# Substitutions in a nanobody against Ixodes UK114/IBM1

The target is the putative translation initiation inhibitor UK114/IBM1 from Ixodes, possibly a single domain of it: MYISGQLGIISETLSVVPGGIVPETRLALTNLGKILERGRMNYKNVVKCTVYMADINEVAEMNKVFSEFFGEEPPAQVAFQVARLLLDARVAIEAIAVESSD

The starting binder is a nanobody, with both chains numbered sequentially: QVKLEESGGGSVQTGGSLRLTCAASGRTSILEAMGWFRQAPGKEREFVSGILWALDLSGYADSVKGRFTISRDNAKNTVDLQMNSLKPEDTAIYYCAAGTRVKRGFKIEDFNYWGQGTQVTVSS

Predicted starting complex, target first:
């Protein structure tokens, strides 16, 4: 399952949640979780995340929130800075999830 | 330059429906978004609905969610607003708008091009 980049947006209004990197990361991962749920998966099925950031100096704050969702067995992660994200967001997270057969 | 032309406004009774159309012409390739704003007498112009053009993603104000549907026709560079279950509080001048860069949501200050507006009146 390949999951497109999730933003910290309220999907009904397409508005970016206020408050910067922390609430944006939390909502982006919450939105990711909704897609996983539709595919009958959860965060434990995620094997890789690519994190696109507006400012890489925010990576420590992003990672604190990331660990709240993935716990002690996190997916492989890469994070890097990009020139601009859609809607001038602070973060976008794409993921690869694999069904549990075992 | 981008020009926007609205059509489809008018008067209906409560519970009625109207369909607004906005045609864009000129350098439309520079647009990131198109959508609709409205202004009731004595109130500020407010967001109704919009489309992020390249991604075909639609957003709605809470007051119209479930009643209004925005759609586009890429071939004609048009955006339609289907307005169902109309209420007297929907009475306003409806403006088509377009923006070349949309930041953090559909905010009025990001929209560079405006139509002349079309009146929608919903009677009790």

Every structure and every effect on binding described here comes from computation, not experiment.

## Trial 1

What do T28V, R104H, G105L and D110E do together? They are predicted to weaken binding, and the variant cannot be placed reliably on the target.

Binder residues 28 and 110 have no stable target contacts, and Gly105 only grazes the surface. Arg104 in CDR3, however, forms a salt bridge with target Glu24, lies against Val16, and hydrogen bonds to the backbones of Val16, Leu87 and Asp88. Shorter and mostly neutral, histidine is a plausible culprit, though leucine might also crowd position 105.

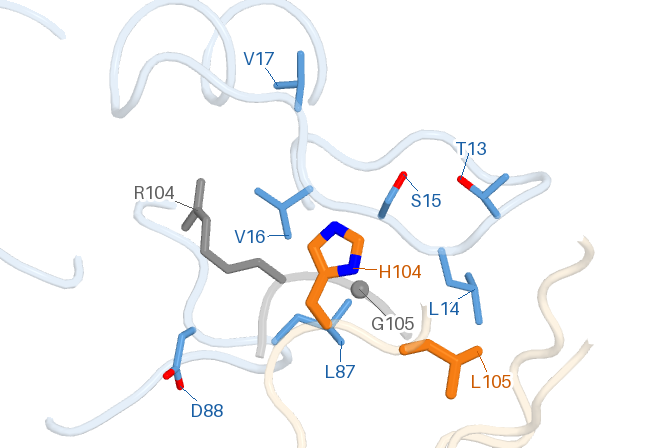
R104H and G105L, overlaid on the earlier pose near target Leu14, Val16 and Asp88, with old side chains gray, new ones orange and target residues blue. Dashes in these pictures mark polar contacts in a single prediction; the text goes by what most predictions agree on, which may be fewer bonds.

## Trial 2

How does L52I, a swap between isomers, fare? It ranks lower than the baseline.

Leu52 in CDR2 rests against target Leu14 and Leu87. Isoleucine is just as hydrophobic but branches nearer the backbone, which might alter the fit. With no dependable model of this complex, the cause stays open.

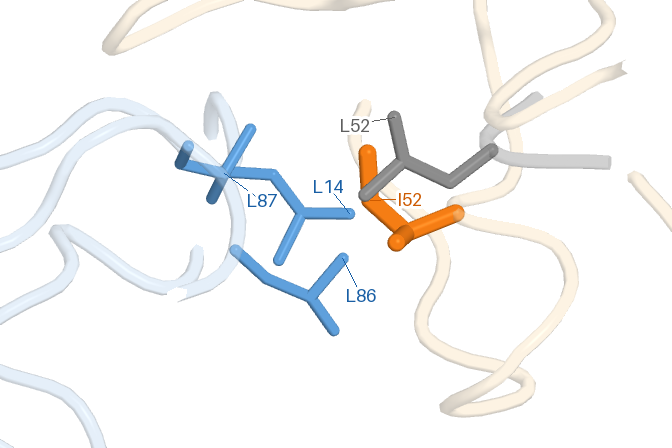
L52I beside target Leu14, Leu86 and Leu87.

## Trial 3

What happens when G105S adds a small side chain to CDR3? The substitution is predicted to improve binding, and it enters the baseline.

Gly105 only brushes target Leu14, Ser15 and Leu87, whereas serine settles against Ser15. It probably fills a little space at the interface and may limit the loop's flexibility. The gain comes even though binder Lys103 loses its contact with target Asp88.

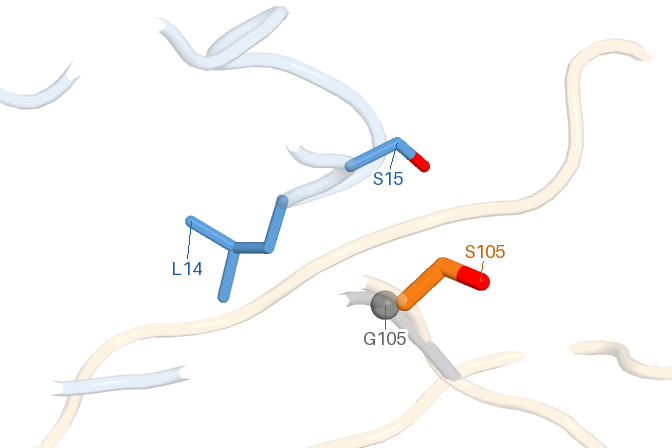
G105S beside target Leu14 and Ser15.

## Trial 4

Where do I30R, L57E, R104H and S105L take the design? It ranks far lower, and its position on the target is uncertain.

Binder Ile30 has no lasting contact, and Leu57 only skims target Leu14 and Leu86. The CDR3 substitutions put more at stake: Arg104's salt bridge with target Glu24 and Ser105's fit against Ser15. His104 and Leu105 also appear together in trial 1, so their effects cannot be separated.

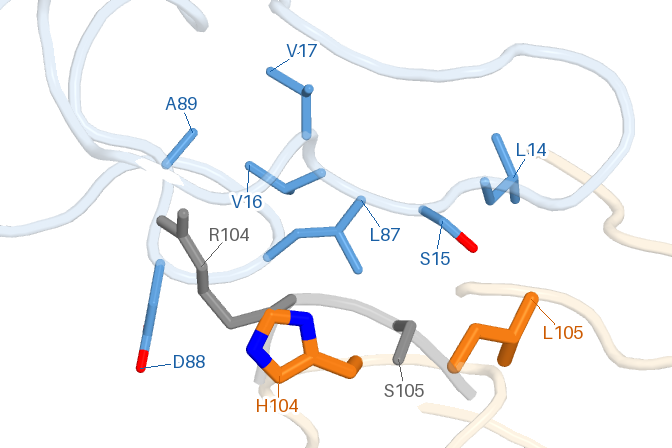
R104H and S105L, overlaid on the earlier pose near target Ser15, Val16 and Asp88.

## Trial 5

What follows from combining W53L, G59A, R101W and F106L? Together they are predicted to strengthen binding, and all four are carried forward.

Arg101 in CDR3 forms a salt bridge with target Asp88 but sits close to the like-charged Arg84. Tryptophan lies against Arg84 without that repulsion and hydrogen bonds to Asp88. Next door, binder Val102 gains a backbone hydrogen bond to Arg84. In CDR2, Ala59 meets target Thr13 and Leu14 more fully than glycine does, while position 53 stays out of steady contact.

There are losses too. Leu106 has less contact with target Leu14 than phenylalanine has, binder Leu52 leaves target Leu86, and framework residues Tyr60 and Lys65 let go of target Glu12. Trp101 and Ala59 offer likely explanations for the gain, but neither is tested alone.

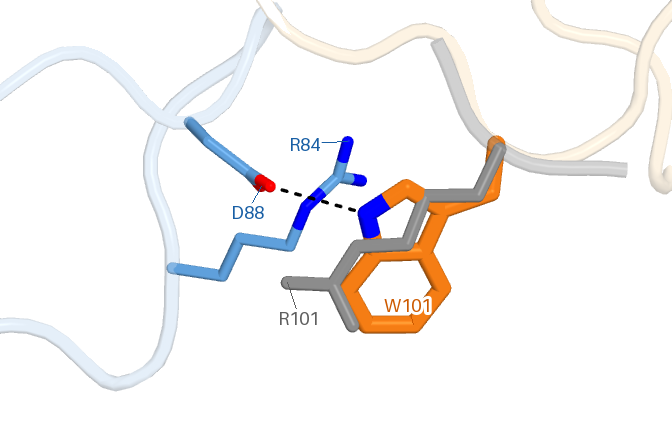
R101W beside target Arg84 and Asp88.

## Trial 6

What is the effect of L52P, L57G, W101L and K103R? The set is predicted to impair binding severely, leaving no trustworthy model of the complex.

Proline and glycine remove the CDR2 leucines that cover target Leu14 and, in Leu52's case, Leu87. Leucine at 101 cannot reproduce tryptophan's side-chain hydrogen bond to target Asp88. Binder Lys103 is only marginally involved, so the other three are the likelier causes.

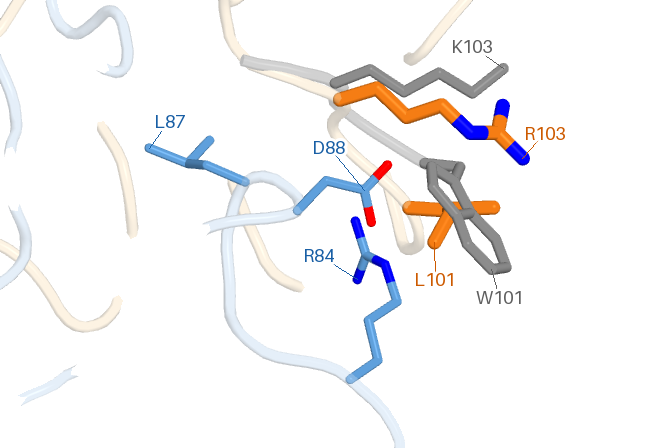
W101L and K103R near target Arg84, Leu87 and Asp88.

## Trial 7

How does L52I behave on the present baseline? It ranks about level and is not adopted.

Isoleucine keeps leucine's contacts with target Leu14 and Leu87, and binder Arg104 adds a hydrogen bond to the backbone of target Val17. The same substitution ranks lower in trial 2, so tolerance for it seems to depend on the rest of the binder. The contacts do not reveal why.

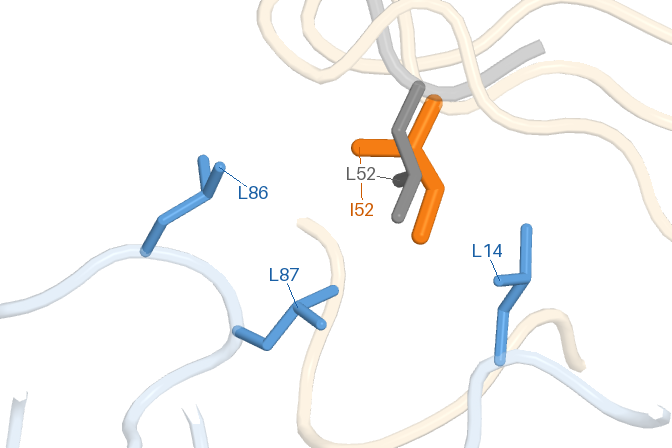
L52I with target Leu14, Leu86 and Leu87.

## Trial 8

What does S58A change by removing a hydroxyl from CDR2? Predicted binding is essentially unchanged, and the baseline keeps its serine.

Either residue makes only glancing contact with target Leu14, which suggests that the hydroxyl does little for the interface.

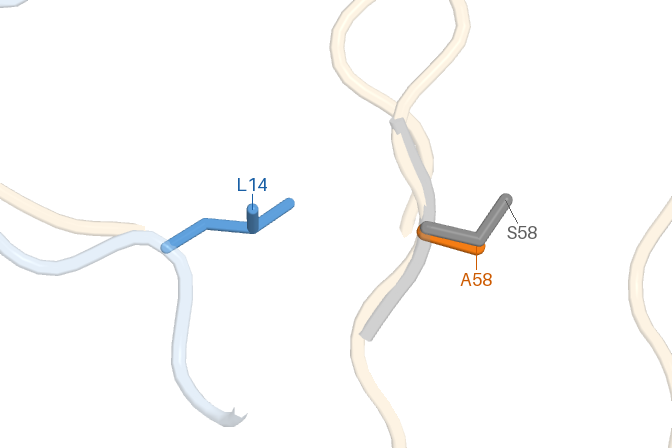
S58A near target Leu14.

## Trial 9

What comes of placing a large aromatic ring in CDR3 with R104W? It is predicted to weaken binding.

Trp104 preserves the backbone hydrogen bonds with target Val16 and Leu87 and lies against Val16 and Asp88. Binder Lys103 also regains contact with Asp88. Gone, however, are the salt bridge with target Glu24 and the hydrogen bond to Asp88's backbone. This single substitution suggests that added surface contact does not repay the loss of arginine's polar interactions.

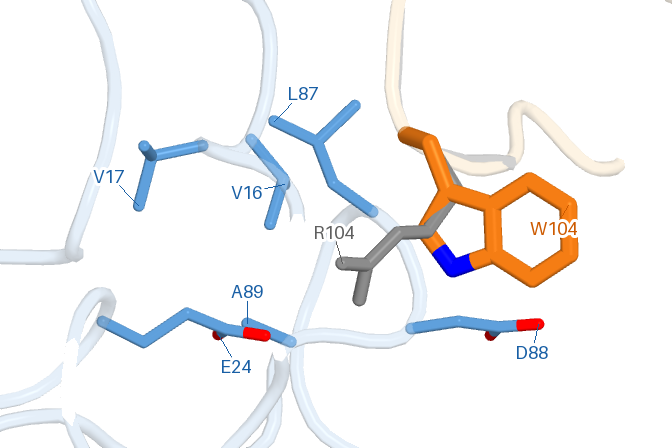
R104W among target Val16, Glu24, Leu87 and Asp88.

## Trial 10

How do I30S, L57R, S58A and D110S perform as a group? The variant ranks higher and becomes the baseline.

Arg57 in CDR2 lies against target Leu14 as leucine does, presumably using the hydrocarbon part of its side chain. Ala58 remains peripheral, and makes little difference alone in trial 8. Binder positions 30 and 110 have no regular target contact before or after. The contacts therefore leave this gain unexplained.

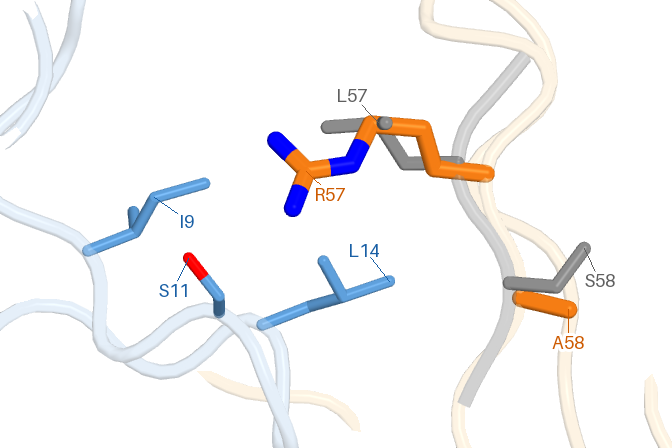
L57R and S58A near target Ile9, Ser11 and Leu14.

## Trial 11

What happens when L106R puts a charge at the margin of the interface? Predicted binding weakens sharply, and no reliable placement emerges.

Leu106 in CDR3 only lightly contacts target Thr13 and Leu14, so lost contact alone seems an unlikely cause. Both phenylalanine and leucine serve here in earlier baselines. A long, charged side chain may sit poorly beside Leu14 or disturb the loop itself.

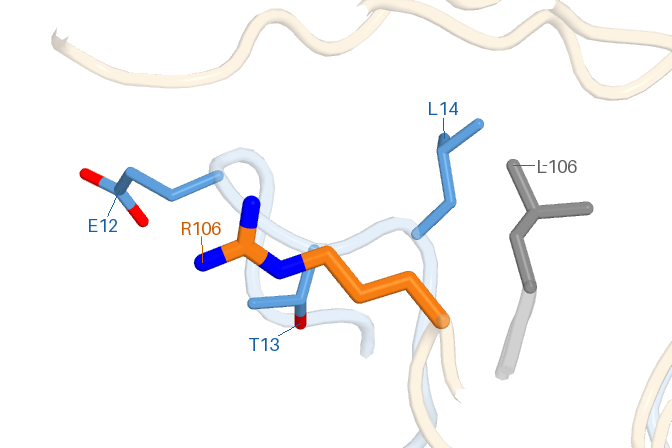
L106R near target Glu12, Thr13 and Leu14.

## Trial 12

What do R57K, A59G, W101R and V102I add up to? They are predicted to impair binding.

Arg101 recovers its salt bridge with target Asp88 but again brings positive charge close to Arg84. Ile102 still meets target Leu87 but lacks valine's backbone hydrogen bond to Arg84, and Gly59 gives up the close fit against Thr13 and Leu14. Lys57 stays on Leu14, which binder Leu106 now also engages, while binder Ala54 loses target Leu86.

Two of these substitutions reverse parts of trial 5. The result supports Trp101 and Ala59 without isolating either.

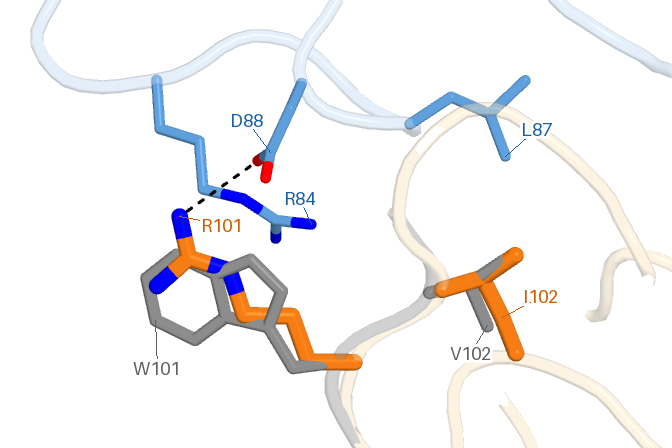
W101R and V102I beside target Arg84, Leu87 and Asp88.

## Trial 13

How does the binder respond to E32D, A54G, A58K and R104H? It ranks much lower, with no convincing arrangement on the target.

Glu32 in CDR1 forms a salt bridge with target Arg84, which the shorter aspartate may struggle to reach. Gly54 lacks the methyl group that alanine offers target Leu86, Lys58 brings charge near Leu14, and His104 endangers the salt bridge with Glu24. Any of these could contribute.

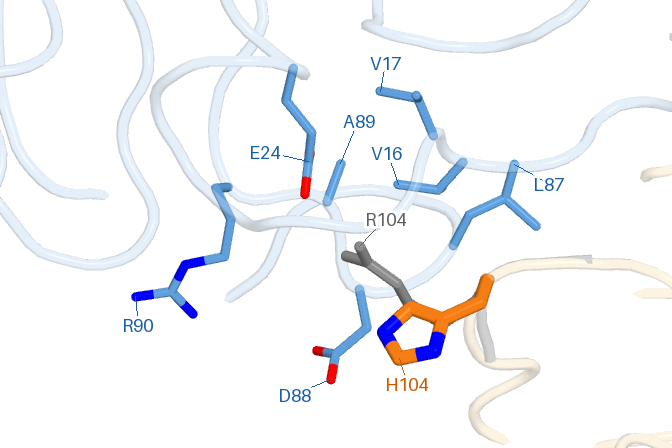
R104H near target Val16, Glu24, Leu87 and Asp88.

## Trial 14

What results from A54S, R57Y, A58S and R104K? The combination is predicted to weaken binding greatly.

Yet the modelled contacts change little. Lys104 keeps the salt bridge with target Glu24 and the hydrogen bonds to Val16, Leu87 and Asp88. Tyr57 remains against target Leu14, binder Leu106 gains contact there, and Ser58 stays peripheral. The clearest loss is Ser54's retreat from target Leu86.

Lysine may hold its partners less well than arginine's broad guanidinium group does, but the contacts do not account for so large a drop.

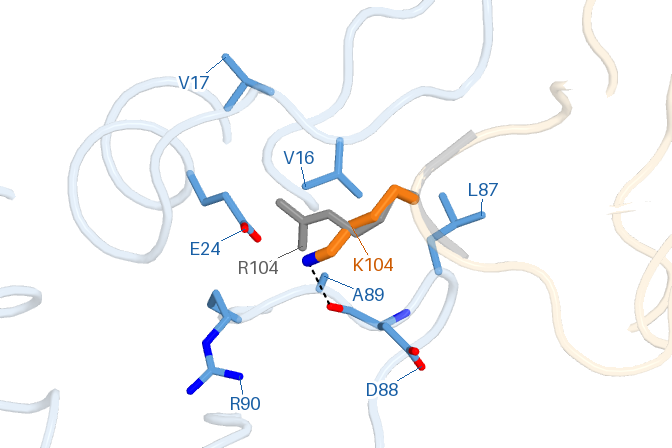
R104K among target Val16, Glu24, Leu87 and Asp88.

## Trial 15

What does a negative charge in CDR2, L52D, do on its own? It is predicted to impair binding heavily, and the complex cannot be modelled with confidence.

Leu52 touches target Leu14 and Leu87. Aspartate would shed that hydrophobic contact and place a carboxylate beside side chains that cannot hydrogen bond to it. Since even isoleucine is tolerated in only one setting, both hydrophobicity and shape probably matter here.

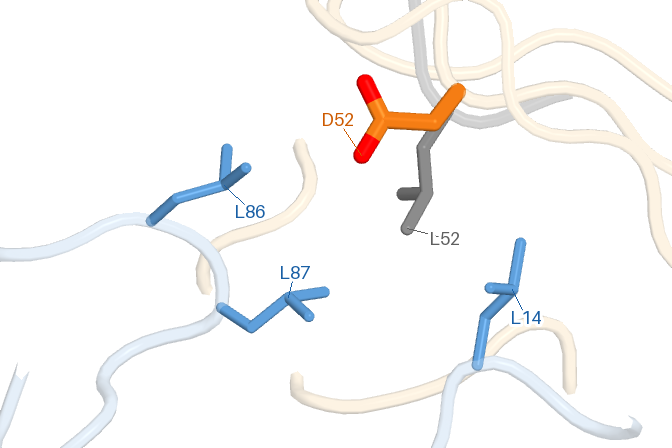
L52D, overlaid on the earlier pose near target Leu14, Leu86 and Leu87.

## Trial 16

How do E32Q, K103D, R104H and S105T fare together? They rank far below the baseline, and the binding arrangement is unresolved.

Gln32 and His104 remove the full charges that pair with target Arg84 and Glu24. Asp103 may put a negative charge near target Asp88, and Thr105 adds bulk beside Ser15. Every variant carrying His104 ranks lower, though always with other substitutions alongside it.

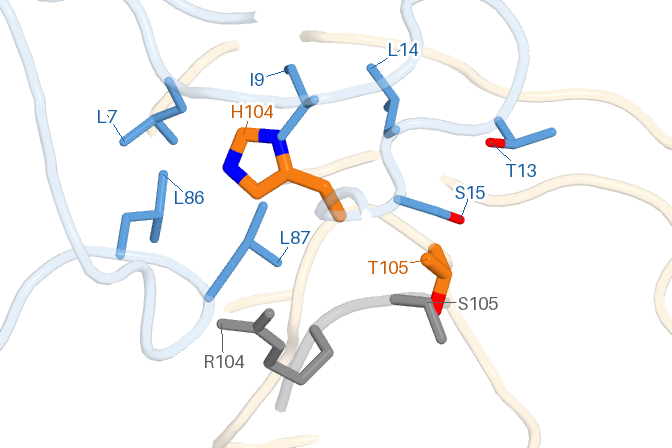
R104H and S105T, overlaid on the earlier pose near target Leu14, Ser15 and Leu87.

## What the target wants from a binder

The best design comes from trial 10 and carries I30S, W53L, L57R, S58A, G59A, R101W, G105S, F106L and D110S. It ranks far higher than the start, and its predicted interface is moderately confident.

Its sequence is: QVKLEESGGGSVQTGGSLRLTCAASGRTSSLEAMGWFRQAPGKEREFVSGILLALDRAAYADSVKGRFTISRDNAKNTVDLQMNSLKPEDTAIYYCAAGTWVKRSLKIESFNYWGQGTQVTVSS

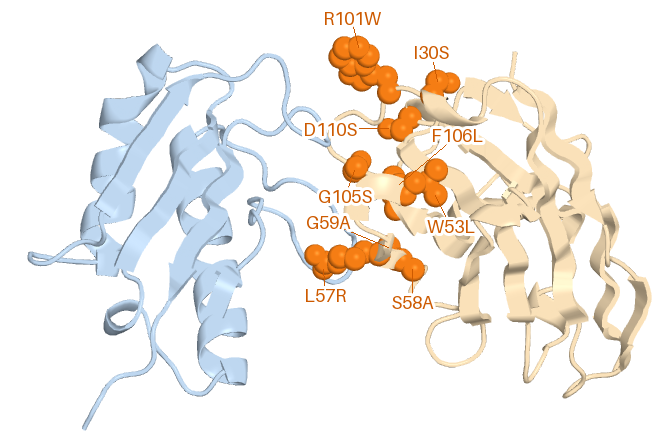
The whole final complex, with the target pale blue, the binder pale orange and side chains that differ from the start as orange spheres.

The predictions favor covering the target's loop residues Leu14, Leu86 and Leu87 with nonpolar surface. Binder Leu52 is central, supported by Ala54, Leu55, Ala59, Val102 and probably the stem of Arg57.

Around that patch, they favor Arg104, which reaches target Glu24 and hydrogen bonds to the loop backbone, and a small serine at 105 against target Ser15. At target Arg84, the preferred designs pair an acidic Glu32 with a neutral Trp101 that also hydrogen bonds to Asp88, although neither position is tested alone.

Single substitutions argue against aspartate at 52, arginine at 106 and tryptophan at 104. Combined substitutions add weaker warnings against histidine or lysine at 104, a bulky residue at 105, and a positive charge at 101 beside target Arg84.